Side-chain chemistry at a nanobody interface with a Marinobacter dioxygenase

How does a binder satisfy a surface that mixes oily patches with charges of both signs? Nonpolar side chains gain from burial, while polar groups need partners to replace the water they lose. This is the problem posed by a site of strands and loops on our target, a Marinobacter protein containing a prolyl 4-hydroxylase alpha subunit Fe(2+) 2OG dioxygenase domain. Every structure and binding outcome here comes from computation rather than experiment.

The target: MPANVKTRILFRSKRLNLYLVRYPEGHKVGPHLDMTSEGRLYKLNCVLVKPKAGGEFICEKNIFNLFGRVYLFRPDLYQHRVSKIERGNRWLLSFALNTSGNVPLAQ

The starting binder, a 115-residue nanobody: QLQLVESGGGLVQAGGSMRLSCAASRNIIDDQVGWHRQAPGKQRELVAKINSDYTDPADSVKGRFTISRDNTKNTVYLQMNSLKVEDTAVYYCAAQDIGTEELYWGQGTQVTVSS

Predicted complex (target, then binder):
């Protein structure tokens, strides 16, 4: 059977989300932005299990990135992707914070 | 895989109303779903977003546009009232899976507002 991406929602609310995701061998995530309307979206990702080959996180700009293991970034502002997993699985714990949807109109 | 099909666009006079529909090929209750639009010569912009708990319309359409959904039909709607000529654009539905981060777009539906 082809392996699938498995997602377990550990916690979900309007402002905070915590997900555990398993990405199988052969999976990749193309360049993209995450959807948001007017709030700021921050993601703190912890790679619990790195694949043996491939599966590297690539982002235009990180707030910080500790050897691809723990990284904080704005997925709503900067294009990001994950290279194809050539060997092994990738397990990711993802913590997302969505700040207020009522962004001030000040210039 | 997710397919999104927009419908409901067309020609409408300024001050009029129109409802757009975005039909999904699977349940999208856990997805982030948004309506975007692109006017000629302009960049695509988010118009309104909906998730399981709230809606978030852009400032330019607050009070005029309402996003809603019918989970039994896997459909998200955009109710557009008090339409203006500047609302003329191709309107696109988008959905994003939280886990895979895959972002899917519909083909778009034209909305033309005449004076």
């Amino acid at each position: 059977m082809p392996a699938n991406v498995k997602t377990r929602i550990l916690f979900r609310s309007k402002r905070l989300n915590l997900y555990l995701v398993r990405y199988p061998e052969g999976h990749k995530v193309g360049p993209h932005l995450d959807m948001t309307s007017e709030g700021r979206l921050y993601k703190l990702n912890c790679v619990l299990v790195k694949p043996k080959a491939g599966g590297e996180f690539i982002c235009e700009k990180n707030i910080f990135n500790l050897f691809g293991r723990v990284y904080l970034f704005r997925p709503d502002l900067y294009q990001h992707r994950v290279s194809k997993i050539e060997r092994g699985n990738r397990w990711l714990l993802s913590f997302a914070l969505n700040t207020s949807g009522n962004v001030p109109l000040a210039q | 895989q997710l397919q999104l099909v927009e419908s409901g666009g067309g020609l409408v006079q300024a001050g009029g109303s129109m409802r757009l529909s975005c039909a999904a090929s699977r349940n999208i209750i856990d997805d982030q779903v948004g309506w975007h639009r692109q006017a000629p010569g302009k960049q695509r912009e988010l118009v309104a977003k909906i998730n399981s708990d709230y809606t978030d319309p852009a400032d330019s359409v607050k009070g005029r546009f309402t996003i809603s959904r019918d989970n039994t039909k896997n459909t998200v709607y955009l109710q557009m009232n008090s339409l203006k000529v500047e609302d003329t654009a191709v309107y696109y539905c988008a959905a994003q899976d939280i886990g895979t981060e895959e972002l899917y777009w519909g083909q778009g539906t034209q909305v033309t507002v005449s004076s």

Numbering runs sequentially along each chain and follows no antibody scheme. All substitutions are in the binder, and each design is made from and compared with the reference, meaning the best design so far.

1. Problem: Gly99, in the binder's CDR3 loop, hydrogen-bonds through its backbone to target Tyr23. Is the G99A design predicted to bind more strongly? Solution: No, it appears to bind more weakly, and the starting design remains the reference. No reliable pose emerges, so we can only infer that even a methyl group crowds this spot or restricts a backbone shape that glycine allows.

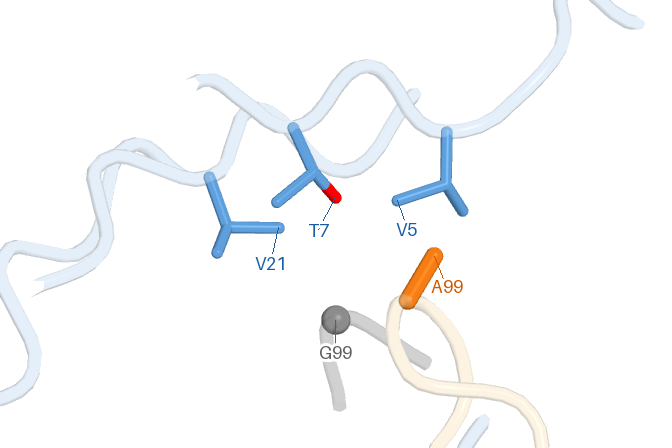
G99A is shown with the old residue in gray, the new one in orange, and target Val5, Thr7 and Val21 in blue. The close-ups each come from a single predicted structure, whose polar contacts are dashed; a bond that most other predictions lack is treated as absent in the text.

2. Problem: Glu101 in CDR3 forms a salt bridge with target Lys43, hydrogen-bonds to and rests against target His32, and lies near the like charge of target Asp34. Does E101F disrupt association? Solution: Yes, predicted association is severely disrupted, so Glu101 stays. The binder cannot be placed with confidence. Phenylalanine removes the possible repulsion, but losing the salt bridge and hydrogen bond probably costs much more.

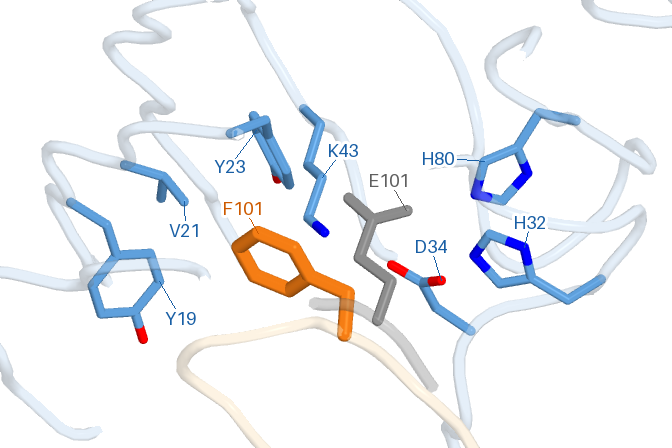
E101F is laid onto the reference pose, near target His32, Asp34, Lys43 and His80.

3. Problem: G99N puts a polar amide on the CDR3 residue whose backbone bonds to target Tyr23. Does it render the binder less effective? Solution: Yes, the binder is predicted to be less effective, and the reference is unchanged. The new contacts are uncertain, but the amide's capacity for hydrogen bonding apparently does not make up for losing glycine.

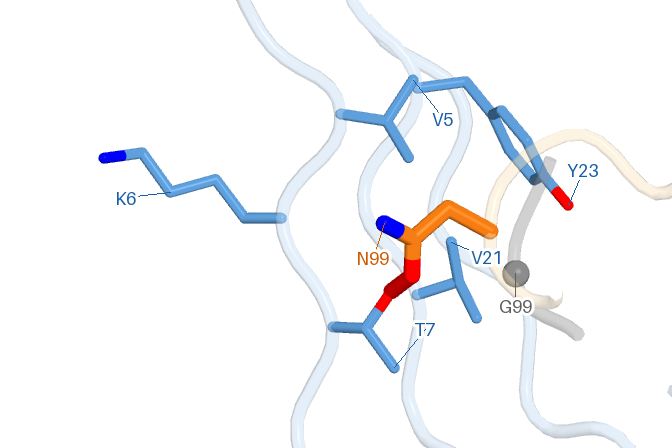
G99N is shown with target Val5, Thr7, Val21 and Tyr23.

4. Problem: D30G removes the CDR1 side chain that pairs with target Arg12, and E101D shortens the CDR3 acid that reaches target His32 and Lys43. Assuming this design were built, would it beat the reference? Solution: Probably not; it is predicted to fall short, and neither substitution is kept. No dependable pose is available. A shorter reach at 101 or a looser CDR1 could be responsible, and this design cannot separate them.

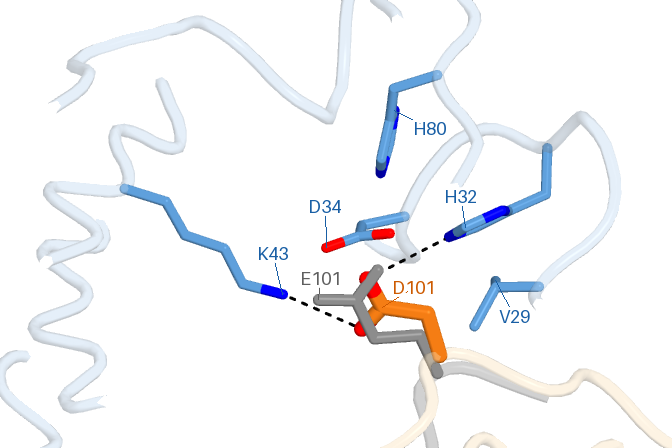
E101D is shown with target His32, Asp34, Lys43 and His80.

5. Problem: Gln96 in CDR3 hydrogen-bonds to target Asp34. If Q96L were made, would binding suffer? Solution: Yes, computed binding suffers greatly, and Gln96 stays. The geometry of the complex is unresolved, but leucine's side chain cannot donate a hydrogen bond, so it may cover the target's carboxylate without offering a partner.

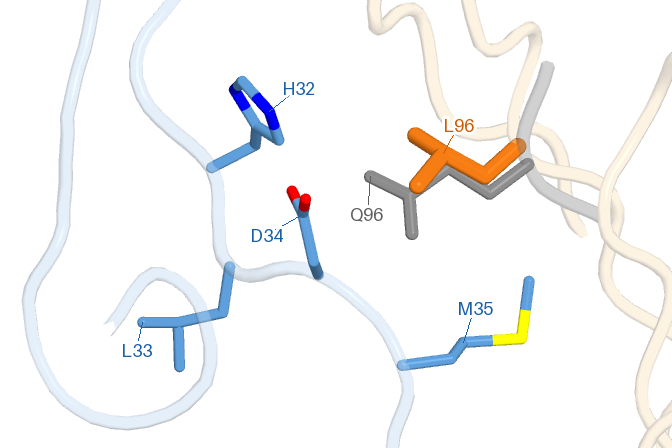
Q96L is shown beside target His32, Leu33, Asp34 and Met35.

6. Problem: G99S adds a small hydroxyl-bearing side chain where the CDR3 backbone meets target Tyr23. Is this design predicted to bind more strongly? Solution: No, it appears to bind more weakly and is set aside. There is no trustworthy pose to inspect. Since alanine, asparagine and serine all lose, space or backbone freedom seems to matter more than polarity.

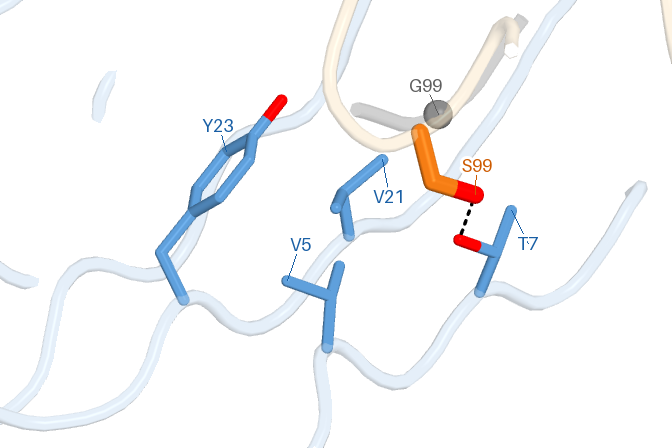
G99S is shown with target Val5, Thr7, Val21 and Tyr23.

7. Problem: Asp30 in CDR1 forms a salt bridge with target Arg12, while Tyr54 in CDR2 lies against target Lys14 and hydrogen-bonds to target Asn98. Do D30V and Y54F together disrupt association? Solution: No, predicted association is promoted, and this design becomes the reference. Val30 only grazes target Arg12, and Phe54 rests against target Ser13 and Lys14. The lost polar interactions may scarcely have repaid the cost of shedding water, though neither substitution can be credited alone.

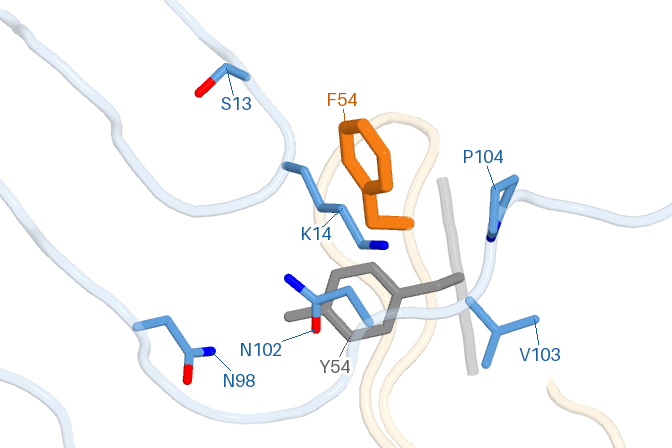
Y54F is shown with target Ser13, Lys14 and Asn98.

8. Problem: Ser52 in CDR2 sits against target Arg12. Does S52G render the binder less effective? Solution: No, it is predicted to be more effective, and S52G is carried forward. Gly52 has little contact with target Arg12, but binder Phe54 now leans on that arginine. Removing the side chain may let the loop settle, outweighing a newly close like charge (binder Arg69 near target Arg12) and lost packing between binder Leu46 and target Met35.

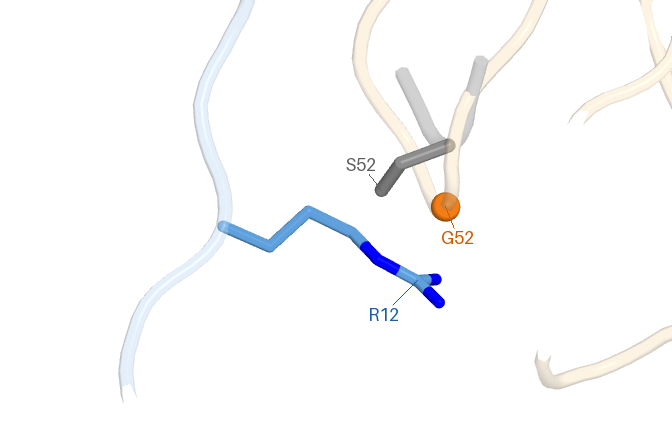
S52G is shown beside target Arg12.

9. Problem: G99L places a large nonpolar side chain on the CDR3 residue bonded to target Tyr23. If built, would this design beat the reference? Solution: Probably not; it is predicted to fall far short and is dropped. Leu99 keeps the backbone bond and touches target Thr7, but binder Val30 loses target Ile9 and binder Thr100 loses target Val5. Making room for leucine seems to displace other parts of the binder.

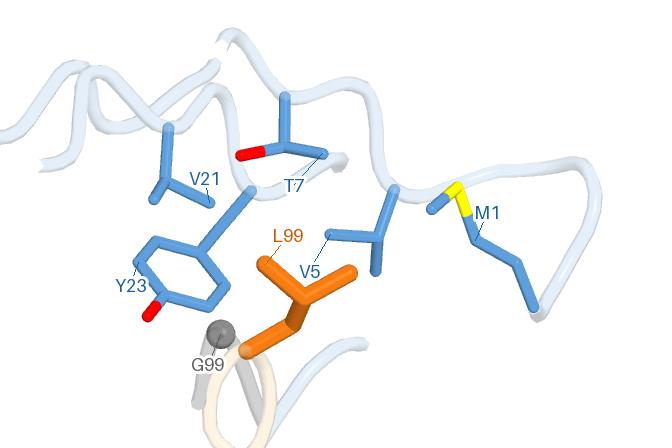
G99L is shown with target Val5, Thr7, Val21 and Tyr23.

10. Problem: Asn51 in CDR2 hydrogen-bonds to target Arg12 and Asn17 and lies against that arginine, while the Gly99 backbone bonds to target Tyr23. If N51S and G99P were made, would binding suffer? Solution: Yes, predicted binding suffers heavily, and the reference stands. The modelled pose is unreliable. Proline constrains the backbone and has no amide hydrogen to donate, making it a plausible cause, but the shorter serine may contribute too.

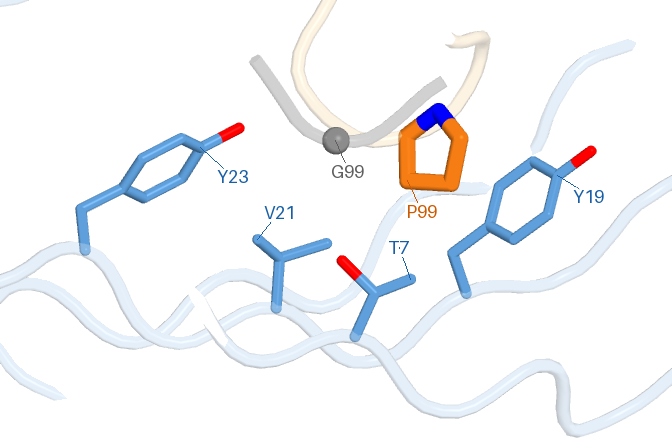
G99P is shown with target Thr7, Tyr19, Val21 and Tyr23.

11. Problem: In the current reference, Asp56 of CDR2 rests against target Lys14. Is the D56E design predicted to bind more strongly? Solution: Yes, it appears to bind more strongly and becomes the reference. Glu56 meets target Ser37 and hydrogen-bonds to target Asn98, and binder Thr100 gains contact with target His27. The charge is unchanged, so the benefit probably comes from the reach of an extra methylene.

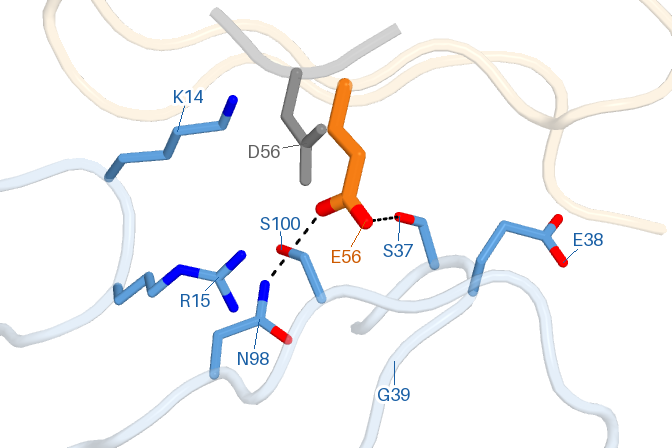
D56E is shown with target Lys14, Ser37, Glu38 and Asn98.

12. Problem: Asn51 in CDR2 now touches target Arg12 and hydrogen-bonds to target Asn17. Does N51W disrupt association? Solution: No, modelled association is promoted, and Trp51 joins the reference. It hydrogen-bonds to the backbone of target Ser13 and lies along target Lys14. Binder Val30 gains a backbone bond to target Arg12, binder Gln32 meets target Met35, and binder Lys49 bonds to target Ser37, although binder Glu56 stops packing there. The indole probably suits this loop by combining a broad face with a hydrogen-bond donor.

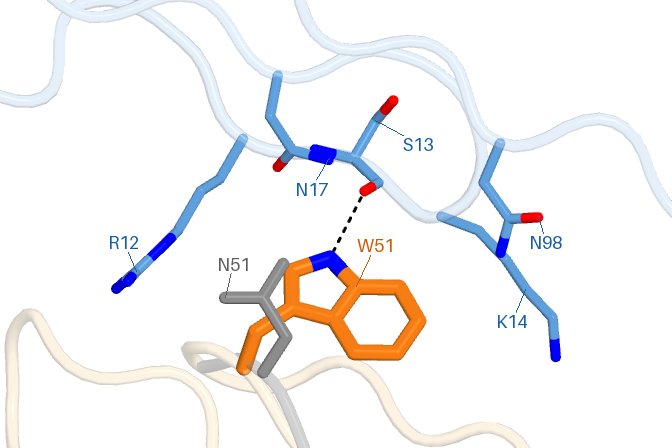
N51W is shown with target Arg12, Ser13, Lys14 and Asn17.

13. Problem: W51Q puts a flexible amide in place of the CDR2 ring that engages target Ser13 and Lys14. Does it render the binder less effective? Solution: Yes, it is predicted to be far less effective, so Trp51 stays. Gln51 hydrogen-bonds to target Tyr19, but binder Ile29 and Val30 lose their backbone bonds to target Arg12, and binder Gln32 leaves target Met35. This suggests that the ring supports contacts beyond its own.

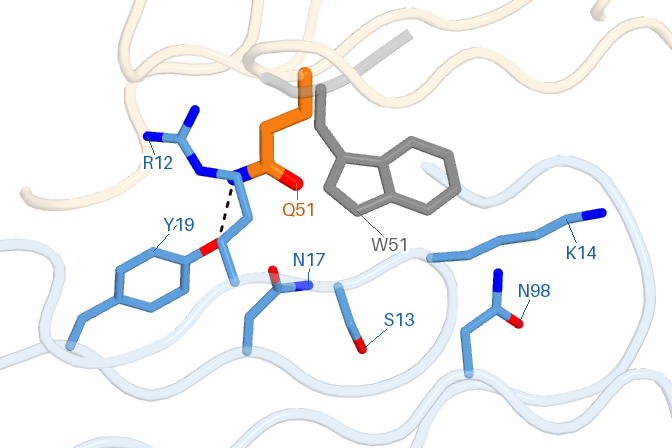
W51Q is shown with target Arg12, Ser13, Lys14 and Tyr19.

14. Problem: In CDR2, Trp51 engages target Ser13 and Lys14, and Phe54 covers target Arg12 through Lys14. Assuming a design with W51E and F54R were built, would it beat the reference? Solution: Probably not; its computed binding is far weaker, and both rings are kept. Glu51 hydrogen-bonds to target Asn17 and Arg54 to the backbone of target Lys14. However, binder Lys49 loses its bonds to target Thr36 and Ser37, and binder Thr55 its backbone bond to target Lys14. Together, these charges seem a poor exchange for aromatic packing.

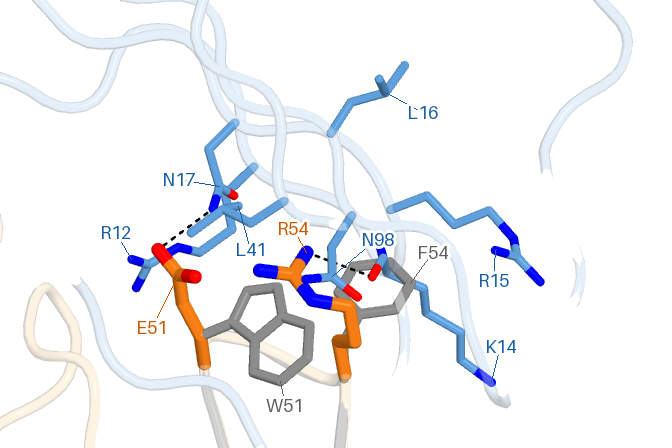
W51E and F54R are shown with the old binder laid onto the new pose, near target Arg12, Lys14 and Asn17.

15. Problem: Gln96 in CDR3 now lies against target Asp34, hydrogen-bonding to it and to the backbone of target Met35. If Q96Y were made, would binding suffer? Solution: Yes, binding is expected to suffer greatly, and the reference holds. No convincing pose results. Tyrosine can donate a hydrogen bond, but like leucine it presumably cannot reproduce the fit of glutamine's amide.

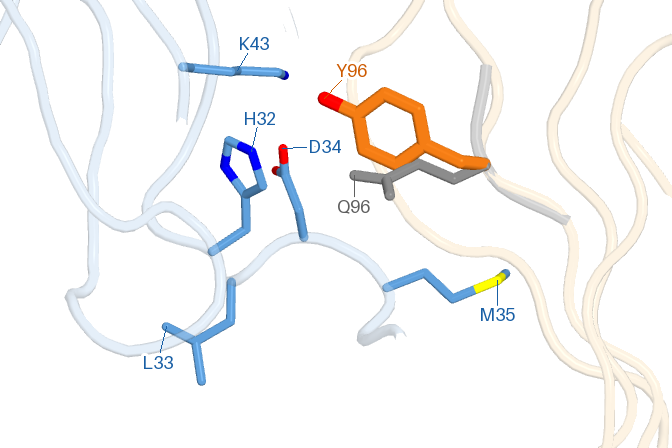
Q96Y is laid onto the reference pose, near target His32, Asp34, Met35 and Lys43.

16. Problem: Ile98 in CDR3 nestles against target Thr7, Ile9 and Tyr19, all on strands. Is the I98N design predicted to bind more strongly? Solution: No, it appears to bind far more weakly, and Ile98 stays. Asn98 touches and hydrogen-bonds to target Tyr19 but gives up the rest of the patch. Binder Gln32 also loses target Met35, and binder Lys49 its bonds to target Thr36 and Ser37. A hydrogen bond apparently cannot replace this nonpolar anchor.

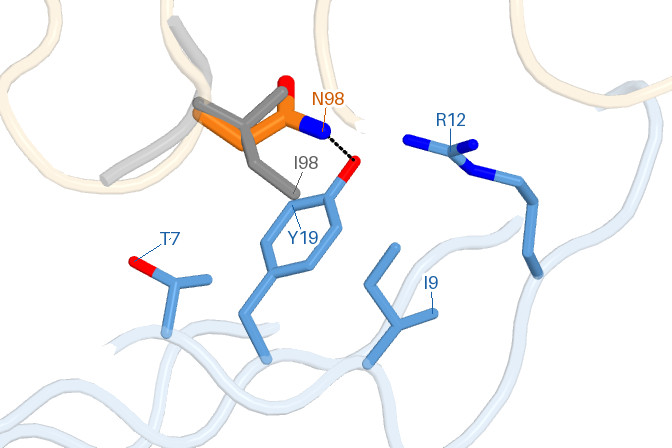
I98N is shown with target Thr7, Ile9, Arg12 and Tyr19.

17. Problem: Pro57 in CDR2 makes only glancing contact with target Glu38. Does P57R disrupt association? Solution: No, predicted association is essentially unaffected, and the reference keeps proline. Arg57 also just brushes target Glu38, forming no salt bridge. Binder Trp51 gains contact with target Arg12 and binder Glu56 with target Ser37, to no evident benefit. Position 57 is probably too peripheral to matter much.

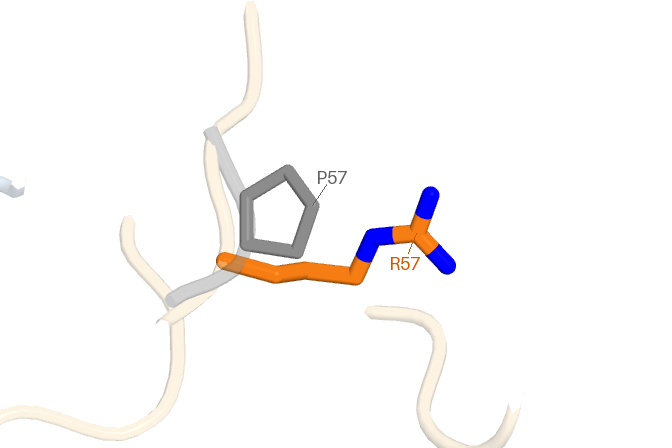
P57R is shown with no target residue close enough to be drawn.

18. Problem: G99T puts a branched side chain next to the CDR3 backbone that bonds to target Tyr23. Does it render the binder less effective? Solution: Yes, it is predicted to be far less effective, and glycine stays. Thr99 keeps the backbone bond and touches target Val5, but binder Thr100 loses that same partner, while binder Trp51 gains target Arg12. As with leucine, the added side chain seems to displace its neighbor.

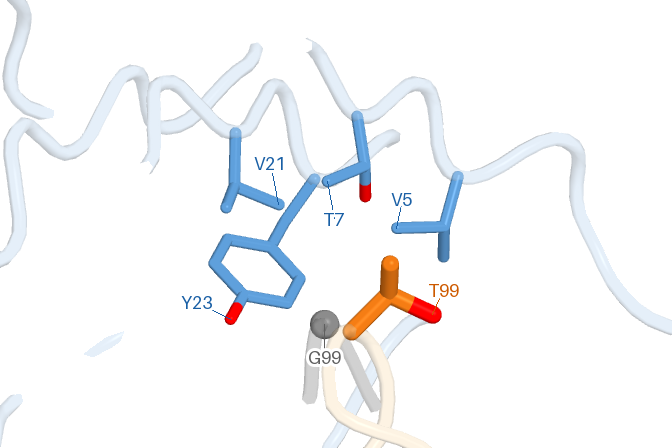
G99T is shown with target Val5, Thr7, Val21 and Tyr23.

The best design overall carries D30V, N51W, S52G, Y54F and D56E. Its interface is modelled with confidence, and it is predicted to bind far better than the start.

Its sequence: QLQLVESGGGLVQAGGSMRLSCAASRNIIVDQVGWHRQAPGKQRELVAKIWGDFTEPADSVKGRFTISRDNTKNTVYLQMNSLKVEDTAVYYCAAQDIGTEELYWGQGTQVTVSS

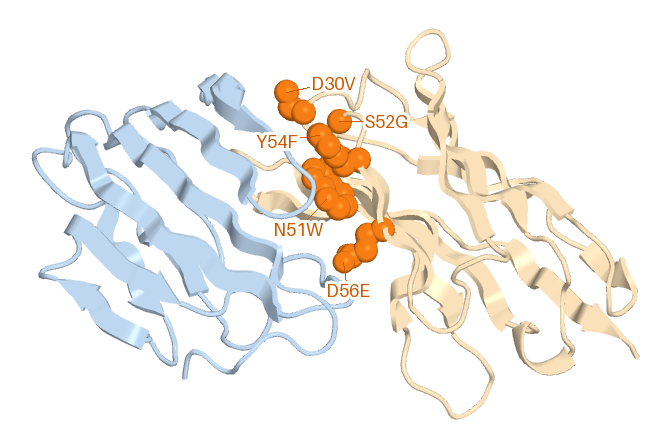
The whole final complex is shown with the target in pale blue, the binder in pale orange and the side chains that differ from the start as orange spheres.

What, then, does this target want from a binder? In CDR3, the predictions favor an amide at 96 for target Asp34 and the Met35 backbone, a branched nonpolar side chain at 98 for target Thr7, Ile9 and Tyr19, and glycine at 99 beside target Tyr23. At 101 they favor glutamate, which reaches target His32, Lys43 and His80.

In CDR2, they favor tryptophan at 51 against the target's Ser13 and Lys14, glycine at 52, and the longer acid at 56 to reach target Ser37 and Asn98. Phenylalanine at 54 and valine at CDR1 position 30 are supported as a pair, while 57 accepts either proline or arginine.

The predictions argue against adding a side chain at 99, placing leucine or tyrosine at 96, making 98 polar, exchanging the acid at 101 for a nonpolar ring, or trading Trp51 and Phe54 together for charges. Glutamine at 51 also fares poorly despite its new hydrogen bond, so weigh each new contact against what the rest of the modelled interface gives up.